# Side-chain swaps in a nanobody against RsfS

The target is ribosomal silencing factor RsfS from Chlamydiota.

Target sequence: MSNRDLNYLNLIAQAIFDKKGYNILALDVRGLSSITDYVVIAEGSVDRHVMALARCIEEELRKRDLKPLYREGGKVGDWVVLDYGFVMVHLFQPGVREKYCLEELWQEAKIVDLSIQV

Starting nanobody, numbered sequentially rather than by an antibody scheme: QVQLVESGGGSVQAGGSLRLSCAASGNTRLIWTYGWFRQAPGKEREGVAALNRFFDKTYYADSVKGRFTVSLDNAKNTVYLQMNSLKPEDTALYYCAAIRGLGYVGVDDQEKYSYWGQGTQVTVSA

The predicted pose of the binder on its target:
């Protein structure tokens, strides 16, 4: 994993953390999937919180001239996806994350050591 | 938004083959799992096959293992179901379905599928 990729993953994680998102996880899926290189997963407590997390991520990455290829969810807020190509960010309300059996994904992928300033 | 359109259904004699197609359009990068389901008259809809494109894993109902193959053409965003050695009990309306986003699911998880096609009829005569 390049330092550039790790810096972006850390920026995403920091934006989530600063807006009180939780259960933040980053996965390296290179060699496992052709869809993307990294997956970031986190939770917000309610639909509006999930939407606010998404906006914070978009604002931070826009400062680096990055826009998502696709954004989905945002209006309903139970599950939001920000697709940046090299990374897909998935934001959930509680319970939704469990419904989609994320444990299988974690068994296959390598966990990224994120640097979040507390 | 994702739309799914099935094609390739028809009538065939027992022992024959058919290939079903499901053309996906819209934001298909968010689709990690495609599934094929079928419903015979008077019966509940059942899972037939599933493909998780994230991990390149396929899953089959016991009744079709060894006879049916699910595959994906990423360039065309088209999922196929190759059905060989067809039996009269394979007669059904076949549906393509898709799950948005993460997760591993088996063939039996109908309620997790967010997008559904209109179906294509397969009729297998004795």
């Amino acid at each position: 994993m390049s330092n550039r990729d790790l810096n972006y993953l850390n920026l995403i994680a920091q934006a989530i953390f600063d807006k009180k998102g939780y259960n933040i996880l980053a996965l390296d899926v290179r060699g496992l999937s052709s869809i993307t290189d990294y997956v970031v997963i986190a939770e917000g407590s309610v639909d509006r919180h999930v939407m606010a997390l998404a906006r914070c991520i978009e604002e931070e990455l826009r400062k680096r001239d990055l826009k998502p290829l696709y954004r989905e969810g945002g209006k309903v807020g139970d599950w939001v996806v920000l697709d940046y190509g090299f990374v897909m960010v998935h934001l959930f309300q509680p319970g939704v994350r469990e419904k989609y059996c994320l444990e299988e994904l974690w068994q296959e992928a390598k966990i990224v050591d994120l640097s979040i300033q507390v | 938004q994702v739309q799914l359109v099935e094609s390739g259904g028809g009538s065939v004699q027992a022992g024959g083959s058919l290939r079903l197609s499901c053309a996906a359009s819209g934001n298909t990068r968010l689709i990690w799992t495609y599934g094929w389901f079928r419903q015979a008259p008077g019966k509940e809809r059942e899972g037939v096959a599933a493909l998780n494109r994230f991990f390149d894993k396929t899953y089959y109902a016991d009744s079709v293992k060894g006879r049916f193959t699910v595959s994906l053409d990423n360039a065309k965003n088209t999922v196929y179901l190759q059905m060989n050695s067809l039996k009269p009990e394979d007669t059904a309306l076949y549906y393509c379905a898709a799950i948005r986003g993460l997760g591993y699911v088996g063939v039996d998880d109908q309620e997790k599928y967010s997008y559904w096609g209109q179906g294509t009829q397969v009729t297998v005569s004795a």

Every structure and change in binding described here is computed, not measured.

## Asn27→Asp and Trp32→Tyr

Problem: Are these CDR1 swaps bad news for binding?

Solution: No, predicted binding is about the same, and the starting design remains the running best. Asp27 gives up packing on target Tyr70 and sits near the like-charged Glu72. Tyr32 keeps target Ile35 but loses Met88 and Leu105, and binder Arg29 loses polar contacts. New contacts from binder Phe55 and Asp56 may compensate.

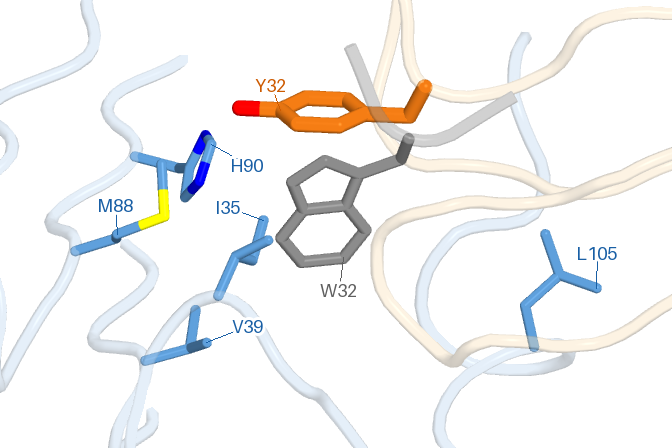
Trp32→Tyr near target Ile35, Met88 and Leu105, with the old side chain gray, the new one orange and target residues blue. Throughout, dashed lines are the polar contacts of just the one model drawn; the discussion ignores those that don't recur across predictions.

## Arg53→Glu

Problem: Explain briefly how this CDR2 swap changes binding.

Solution: It erodes predicted binding and is dropped. Arg53 rests against target Ile35, which a shorter, negatively charged side chain may cover poorly. The mutant has no reliable pose to confirm this.

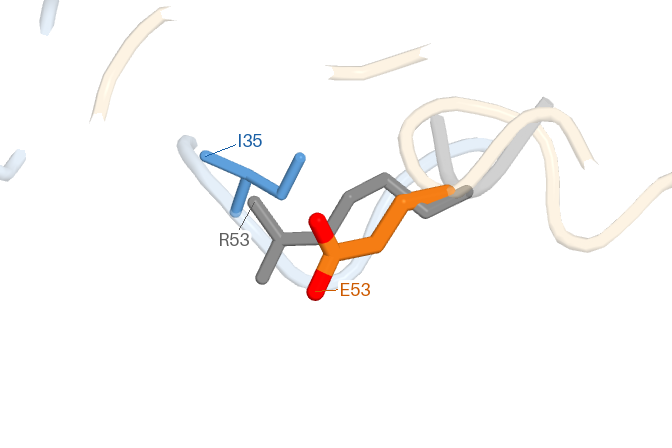
Arg53→Glu beside target Ile35.

## Phe54→Trp, Gly101→Ala and Leu102→Ile

Problem: Judge this CDR2 and CDR3 mutant: does binding drop?

Solution: Yes, predicted binding drops, so the running best stands. Binder Phe54 and Leu102 both lie against hydrophobic target residues, including Leu105, while Gly101 grazes target Trp79 and His90. The new shapes may fit less well, but the mutant's pose is uncertain and no single swap can be blamed.

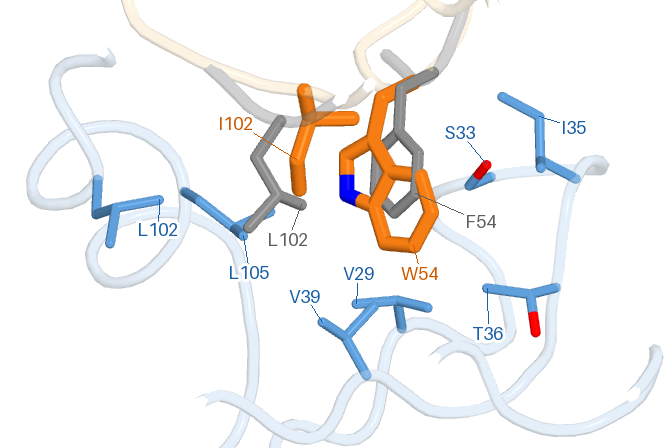
Leu102→Ile and Phe54→Trp, overlaid on the earlier pose, near target Ile35, Leu102 and Leu105.

## Leu30→Pro and Phe54→Tyr

Problem: Is this mutant better, worse or the same as the running best?

Solution: Better, by prediction, and both swaps are carried forward. The pose shifts, and position 30 in CDR1 trades target Glu72 and Val81 for Tyr70. Tyr54 keeps the backbone hydrogen bond to target Ser33, newly reaches Val39, Met88 and Trp106, and hydrogen-bonds to His90. A ring with a polar tip plausibly suits this mostly hydrophobic patch, though either swap could be responsible.

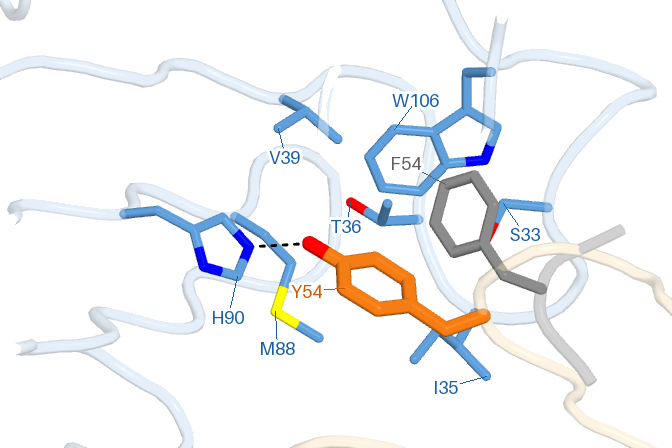
Phe54→Tyr among target Ile35, Met88, His90 and Trp106.

## Tyr54→Lys

Problem: What is the binding verdict on this CDR2 swap?

Solution: Unfavorable: predicted binding weakens, and Tyr54 stays. The mutant cannot be placed with confidence. Lysine probably fails to replace the ring's packing and brings a charge toward hydrophobic target residues Ile35, Val39 and Met88.

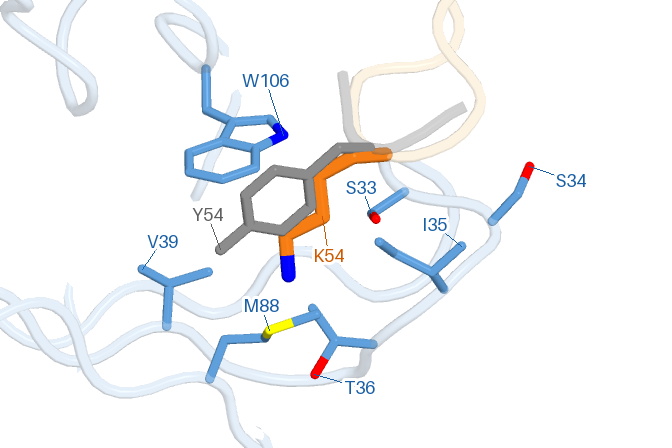
Tyr54→Lys, overlaid on the earlier pose, near target Ile35, Val39 and Met88.

## Phe55→Leu, Gly101→Leu and Val105→Leu

Problem: Are these three leucines bad news for binding?

Solution: Yes, predicted binding suffers, and the mutant is set aside. In CDR2, Phe55 touches target Leu102, Leu105 and Trp106, whereas Gly101 and Val105 in CDR3 make no lasting contact. Without a dependable new pose, the contacts cannot explain the loss.

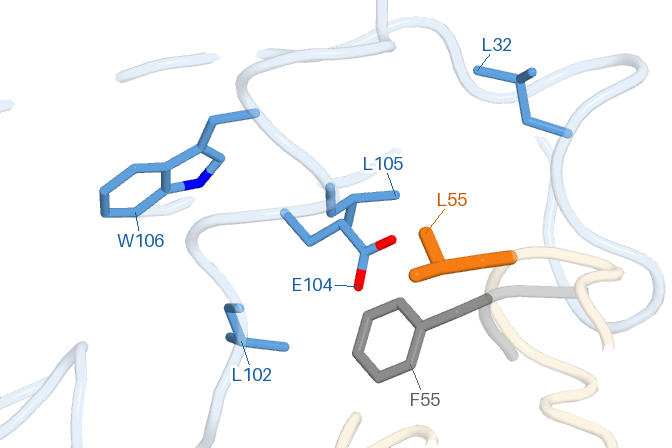
Phe55→Leu near target Leu102, Leu105 and Trp106.

## Arg29→Gln, Phe55→Tyr and Lys57→Arg

Problem: How do these swaps change binding?

Solution: They erode predicted binding severely, and none is kept. Arg29 in CDR1 forms a salt bridge with target Asp83, which neutral glutamine cannot reproduce. In CDR2, Tyr55 adds a hydroxyl at a hydrophobic contact, while Lys57 only brushes target Leu105. The salt bridge is one suspect, but the swaps come together and the new pose is unresolved.

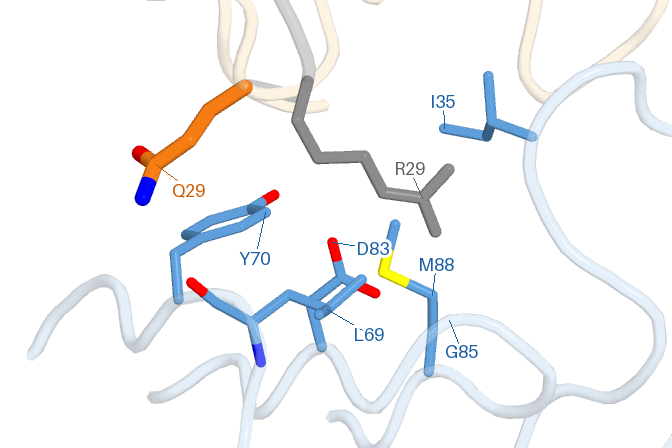
Arg29→Gln, overlaid on the earlier pose, near target Ile35, Asp83 and Gly85.

## Gly101→Leu, Leu102→Ala and Gly103→Leu

Problem: Judge this CDR3 mutant: does binding drop?

Solution: No, predicted binding climbs sharply, making this the running best. Leu103 takes over target Trp79, Tyr100 and Leu102 from binder position 102, whose alanine makes no lasting contact. Leu101 adds packing against target Tyr70 and Glu72, and binder Tyr104 gains packing and a backbone hydrogen bond with target Tyr100. Wider coverage and a loop stiffened by losing two glycines may both contribute.

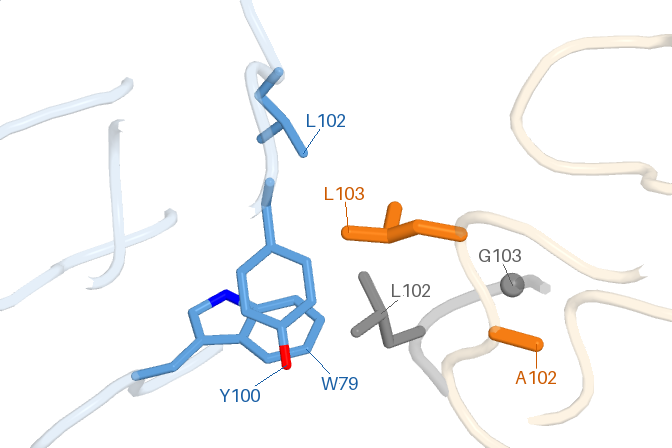
Leu102→Ala and Gly103→Leu beside target Trp79, Tyr100 and Leu102.

## Pro30→Tyr and Tyr54→Trp

Problem: Does this mutant bind better than, worse than or the same as the running best?

Solution: Worse, by prediction, so neither swap stays. Tyr30 adds a hydrogen bond to target Asp83, but Trp54 lacks the tyrosine's bonds to target Ser33 and His90. Binder Arg29 and Trp32 also lose contacts with target Tyr70. The larger rings may disrupt more than they add.

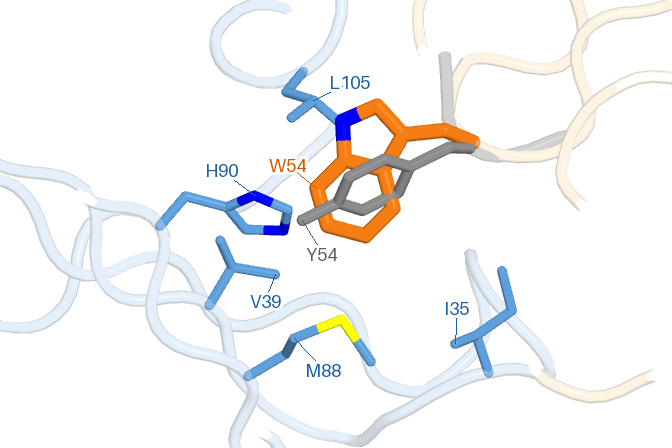
Tyr54→Trp, with the old binder overlaid on the new pose, near target Ile35, Met88 and His90.

## Leu101→Arg

Problem: What is the verdict on this CDR3 swap?

Solution: Unfavorable: modelled binding weakens, and Leu101 stays. Arginine gains a salt bridge with target Glu72 and touches Trp79, but leaves Tyr70. Binder Arg29 also loses target Leu69 and Tyr70. Since binder Arg100 already pairs with Glu72, a second charge may be worth less than the lost packing.

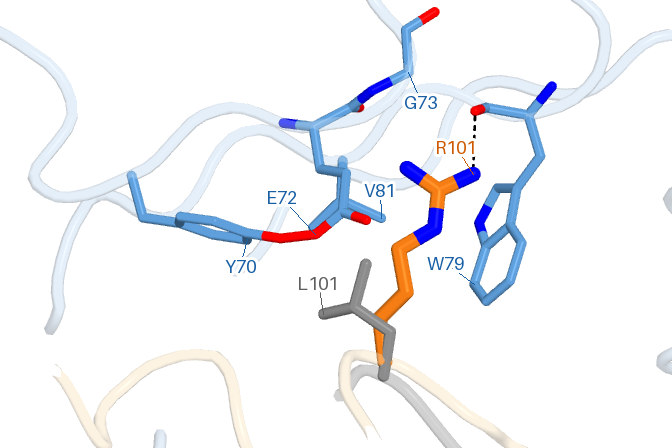
Leu101→Arg near target Tyr70, Glu72 and Trp79.

## Arg29→Trp and Phe55→Met

Problem: Is this pair bad news for binding?

Solution: Yes, predicted binding suffers greatly, and the pair is discarded. Trp29 still lies against target Leu69 and Tyr70, but loses the Asp83 salt bridge and the hydrogen bonds to the Ile35 and Gly85 backbone. Met55 preserves contact with target Leu105 and Trp106, so position 29 is the likelier cause, though it is not tested alone.

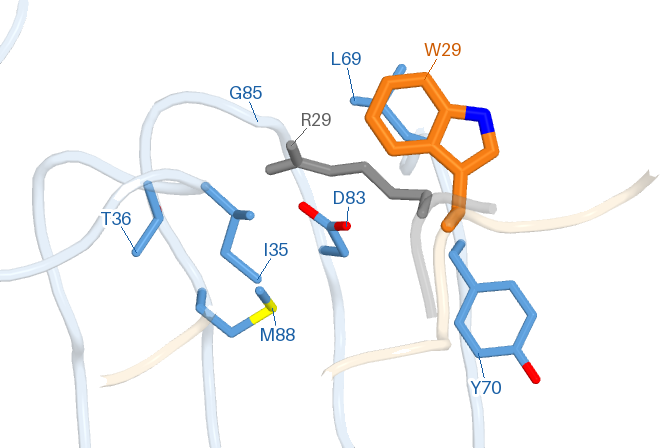
Arg29→Trp near target Leu69, Tyr70 and Asp83.

## Trp32→Phe

Problem: Explain briefly what this CDR1 swap does to binding.

Solution: It erodes predicted binding, so Trp32 stays. Phenylalanine keeps target Ile35 and Met88 but loses Trp79, Val81, His90 and the hydrogen bond to Tyr70. Tryptophan's breadth and ring NH appear useful in this pose. The earlier neutral mutant containing Tyr32 predates the pose shift, when tryptophan has fewer contacts to lose.

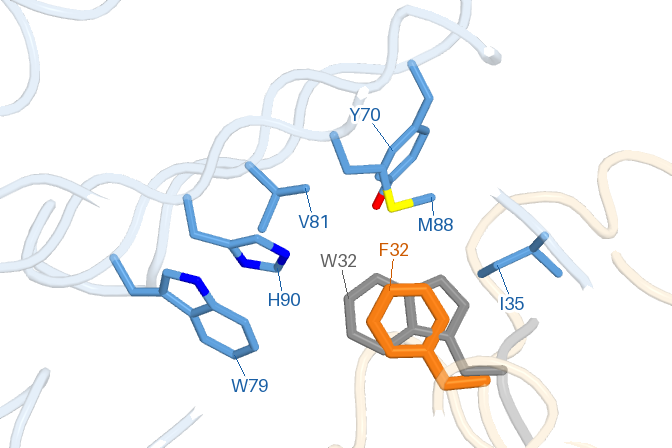
Trp32→Phe among target Ile35, Tyr70, Trp79 and Met88.

## Arg53→Tyr and Tyr54→Leu

Problem: Judge this CDR2 mutant: does binding drop?

Solution: Yes, predicted binding drops steeply, and the running best stands. Arg53 touches target Ile35 and bonds backbone to backbone with Ser34, while Tyr54 hydrogen-bonds to target His90. Leucine lacks both ring and hydroxyl, which may matter, but no trustworthy pose emerges and either swap could contribute.

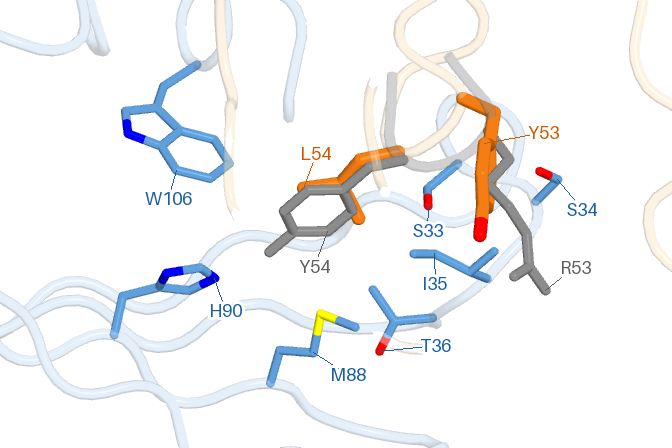
Tyr54→Leu and Arg53→Tyr near target Ser34, Ile35 and His90.

## Arg29→Lys, Arg100→Met and Leu101→Gln

Problem: Is this mutant better, worse or the same for binding?

Solution: Far worse, by prediction, and it is dropped. Lysine keeps Arg29's charge but lacks the forked tip suited to bonding target Asp83 and nearby backbone together. Methionine cannot form Arg100's salt bridge with target Glu72, and glutamine puts a polar group where Leu101 meets target Tyr70. With the pose uncertain, any of these could be responsible.

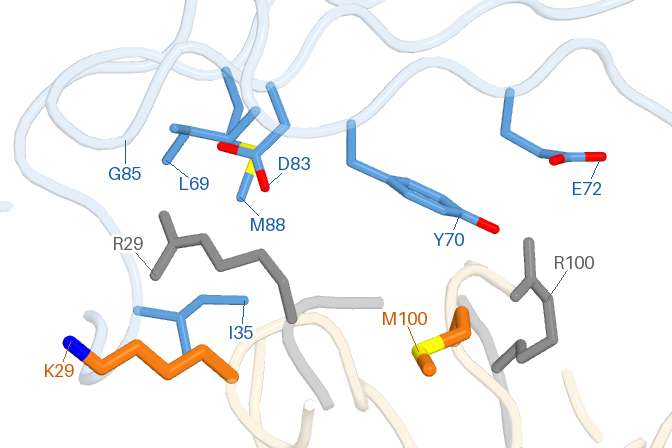
Arg29→Lys and Arg100→Met near target Tyr70, Glu72 and Asp83.

## Tyr54→Phe and Tyr104→Glu

Problem: What is the binding verdict on this pair?

Solution: Strongly unfavorable: predicted binding is much weaker, and both tyrosines stay. Phe54 retains most of the packing but cannot hydrogen-bond to target His90. In CDR3, Glu104 loses the tyrosine's hold on target Tyr100 and Leu105. This mutant alone cannot separate the two losses.

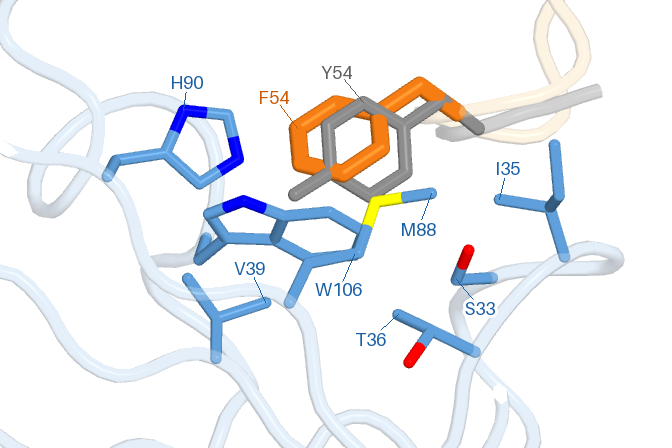
Tyr54→Phe among target Ile35, Thr36, His90 and Trp106.

## Tyr54→Phe

Problem: Is this swap, on its own, bad news for binding?

Solution: Yes, predicted binding suffers greatly, and Tyr54 stays. The ring still touches target Ile35, Met88, His90 and Trp106, but loses Thr36, Val39 and the His90 hydrogen bond. Binder Asp56 and Tyr104 lose hydrogen bonds too. Only a hydroxyl is removed, which suggests that it helps position the wider interface.

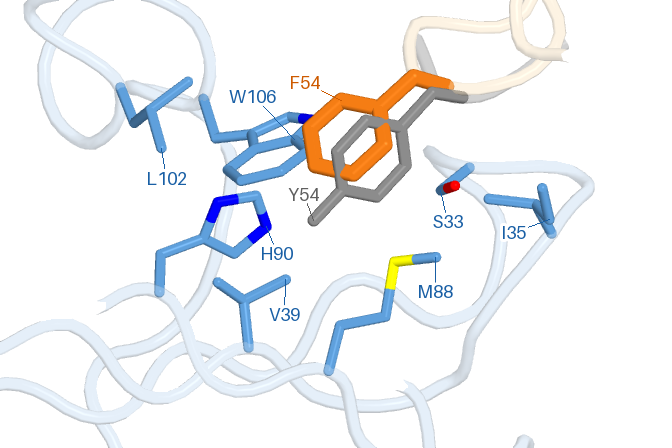
Tyr54→Phe near target Val39, Met88 and His90.

## Phe55→Leu

Problem: How does this CDR2 swap change binding?

Solution: It boosts predicted binding and joins the running best. Leucine keeps contact with target Leu105 and Trp106, while binder Leu103 trades target Tyr100 for Leu105. The smaller side chain may fit more comfortably, though the contacts barely explain the gain. The earlier loss with three leucines may therefore reflect the accompanying swaps or the different CDR3.

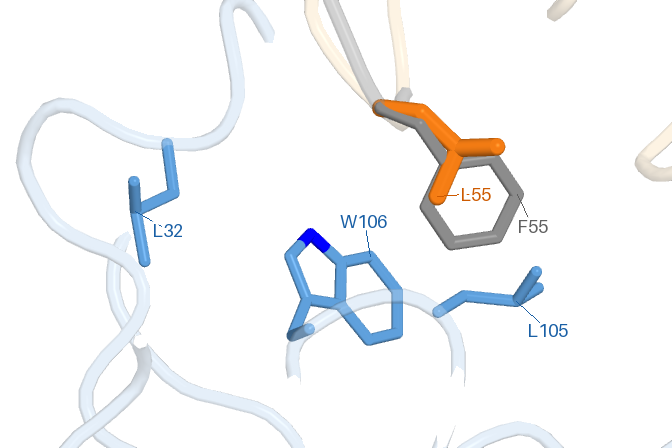
Phe55→Leu beside target Leu32, Leu105 and Trp106.

## Pro30→Leu, Leu55→Phe and Asp56→Asn

Problem: Judge this CDR1 and CDR2 mutant: does binding drop?

Solution: Yes, predicted binding drops steeply, and the running best stands. Leu30 adds contact with target Glu72, Phe55 keeps the same partners, and Asn56 retains the bond to target Ser34 but leaves Ser33. Binder Trp32 and Leu101 lose contacts with target Tyr70. Undoing the favorable Leu55 probably contributes, but each swap's share is unknown.

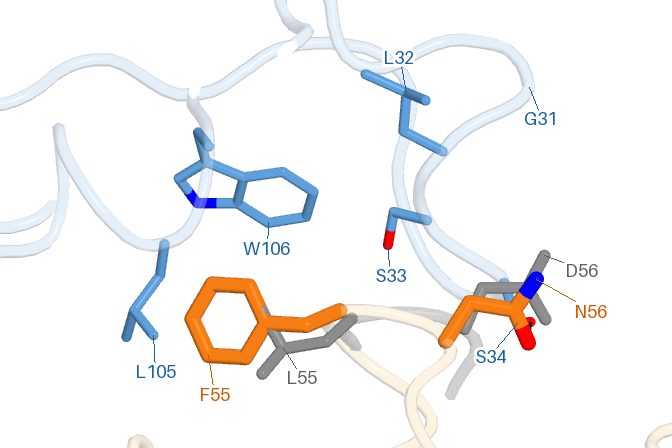
Leu55→Phe and Asp56→Asn near target Ser33, Ser34, Leu105 and Trp106.

## The overall best design

The best design carries Leu30→Pro, Phe54→Tyr, Phe55→Leu, Gly101→Leu, Leu102→Ala and Gly103→Leu. It is predicted to bind far better than the starting nanobody, and its interface is modelled with confidence.

Final sequence: QVQLVESGGGSVQAGGSLRLSCAASGNTRPIWTYGWFRQAPGKEREGVAALNRYLDKTYYADSVKGRFTVSLDNAKNTVYLQMNSLKPEDTALYYCAAIRLALYVGVDDQEKYSYWGQGTQVTVSA

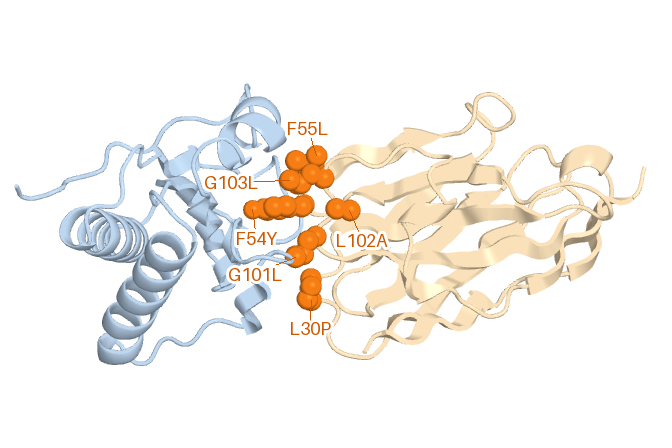
The final complex, with the target pale blue, the binder pale orange and side chains that differ from the start as orange spheres.

## What RsfS wants from a binder

In CDR2, the predictions most clearly favor tyrosine at 54, with its ring against target Ile35, Met88 and Trp106 and its hydroxyl bonded to His90. Alongside the final CDR3, they prefer leucine to phenylalanine at 55, against target Leu105 and Trp106. Binder Arg53 and Asp56 hold the neighboring target loop around Ser34.

In CDR1, they favor arginine at 29 for target Asp83 and nearby backbone, although its replacements all come with other swaps. Compact Pro30 sits against target Tyr70, and the broad Trp32 spans the target surface from Ile35 to Trp79.

In CDR3, the favored combination has Arg100 paired with target Glu72, leucines at 101 and 103 around a small Ala102, and Tyr104 against target Tyr100.

The predictions argue against removing the hydroxyl or ring at binder position 54, shrinking Trp32 to phenylalanine, placing glutamate at 53, or trading Leu101's packing for another salt bridge.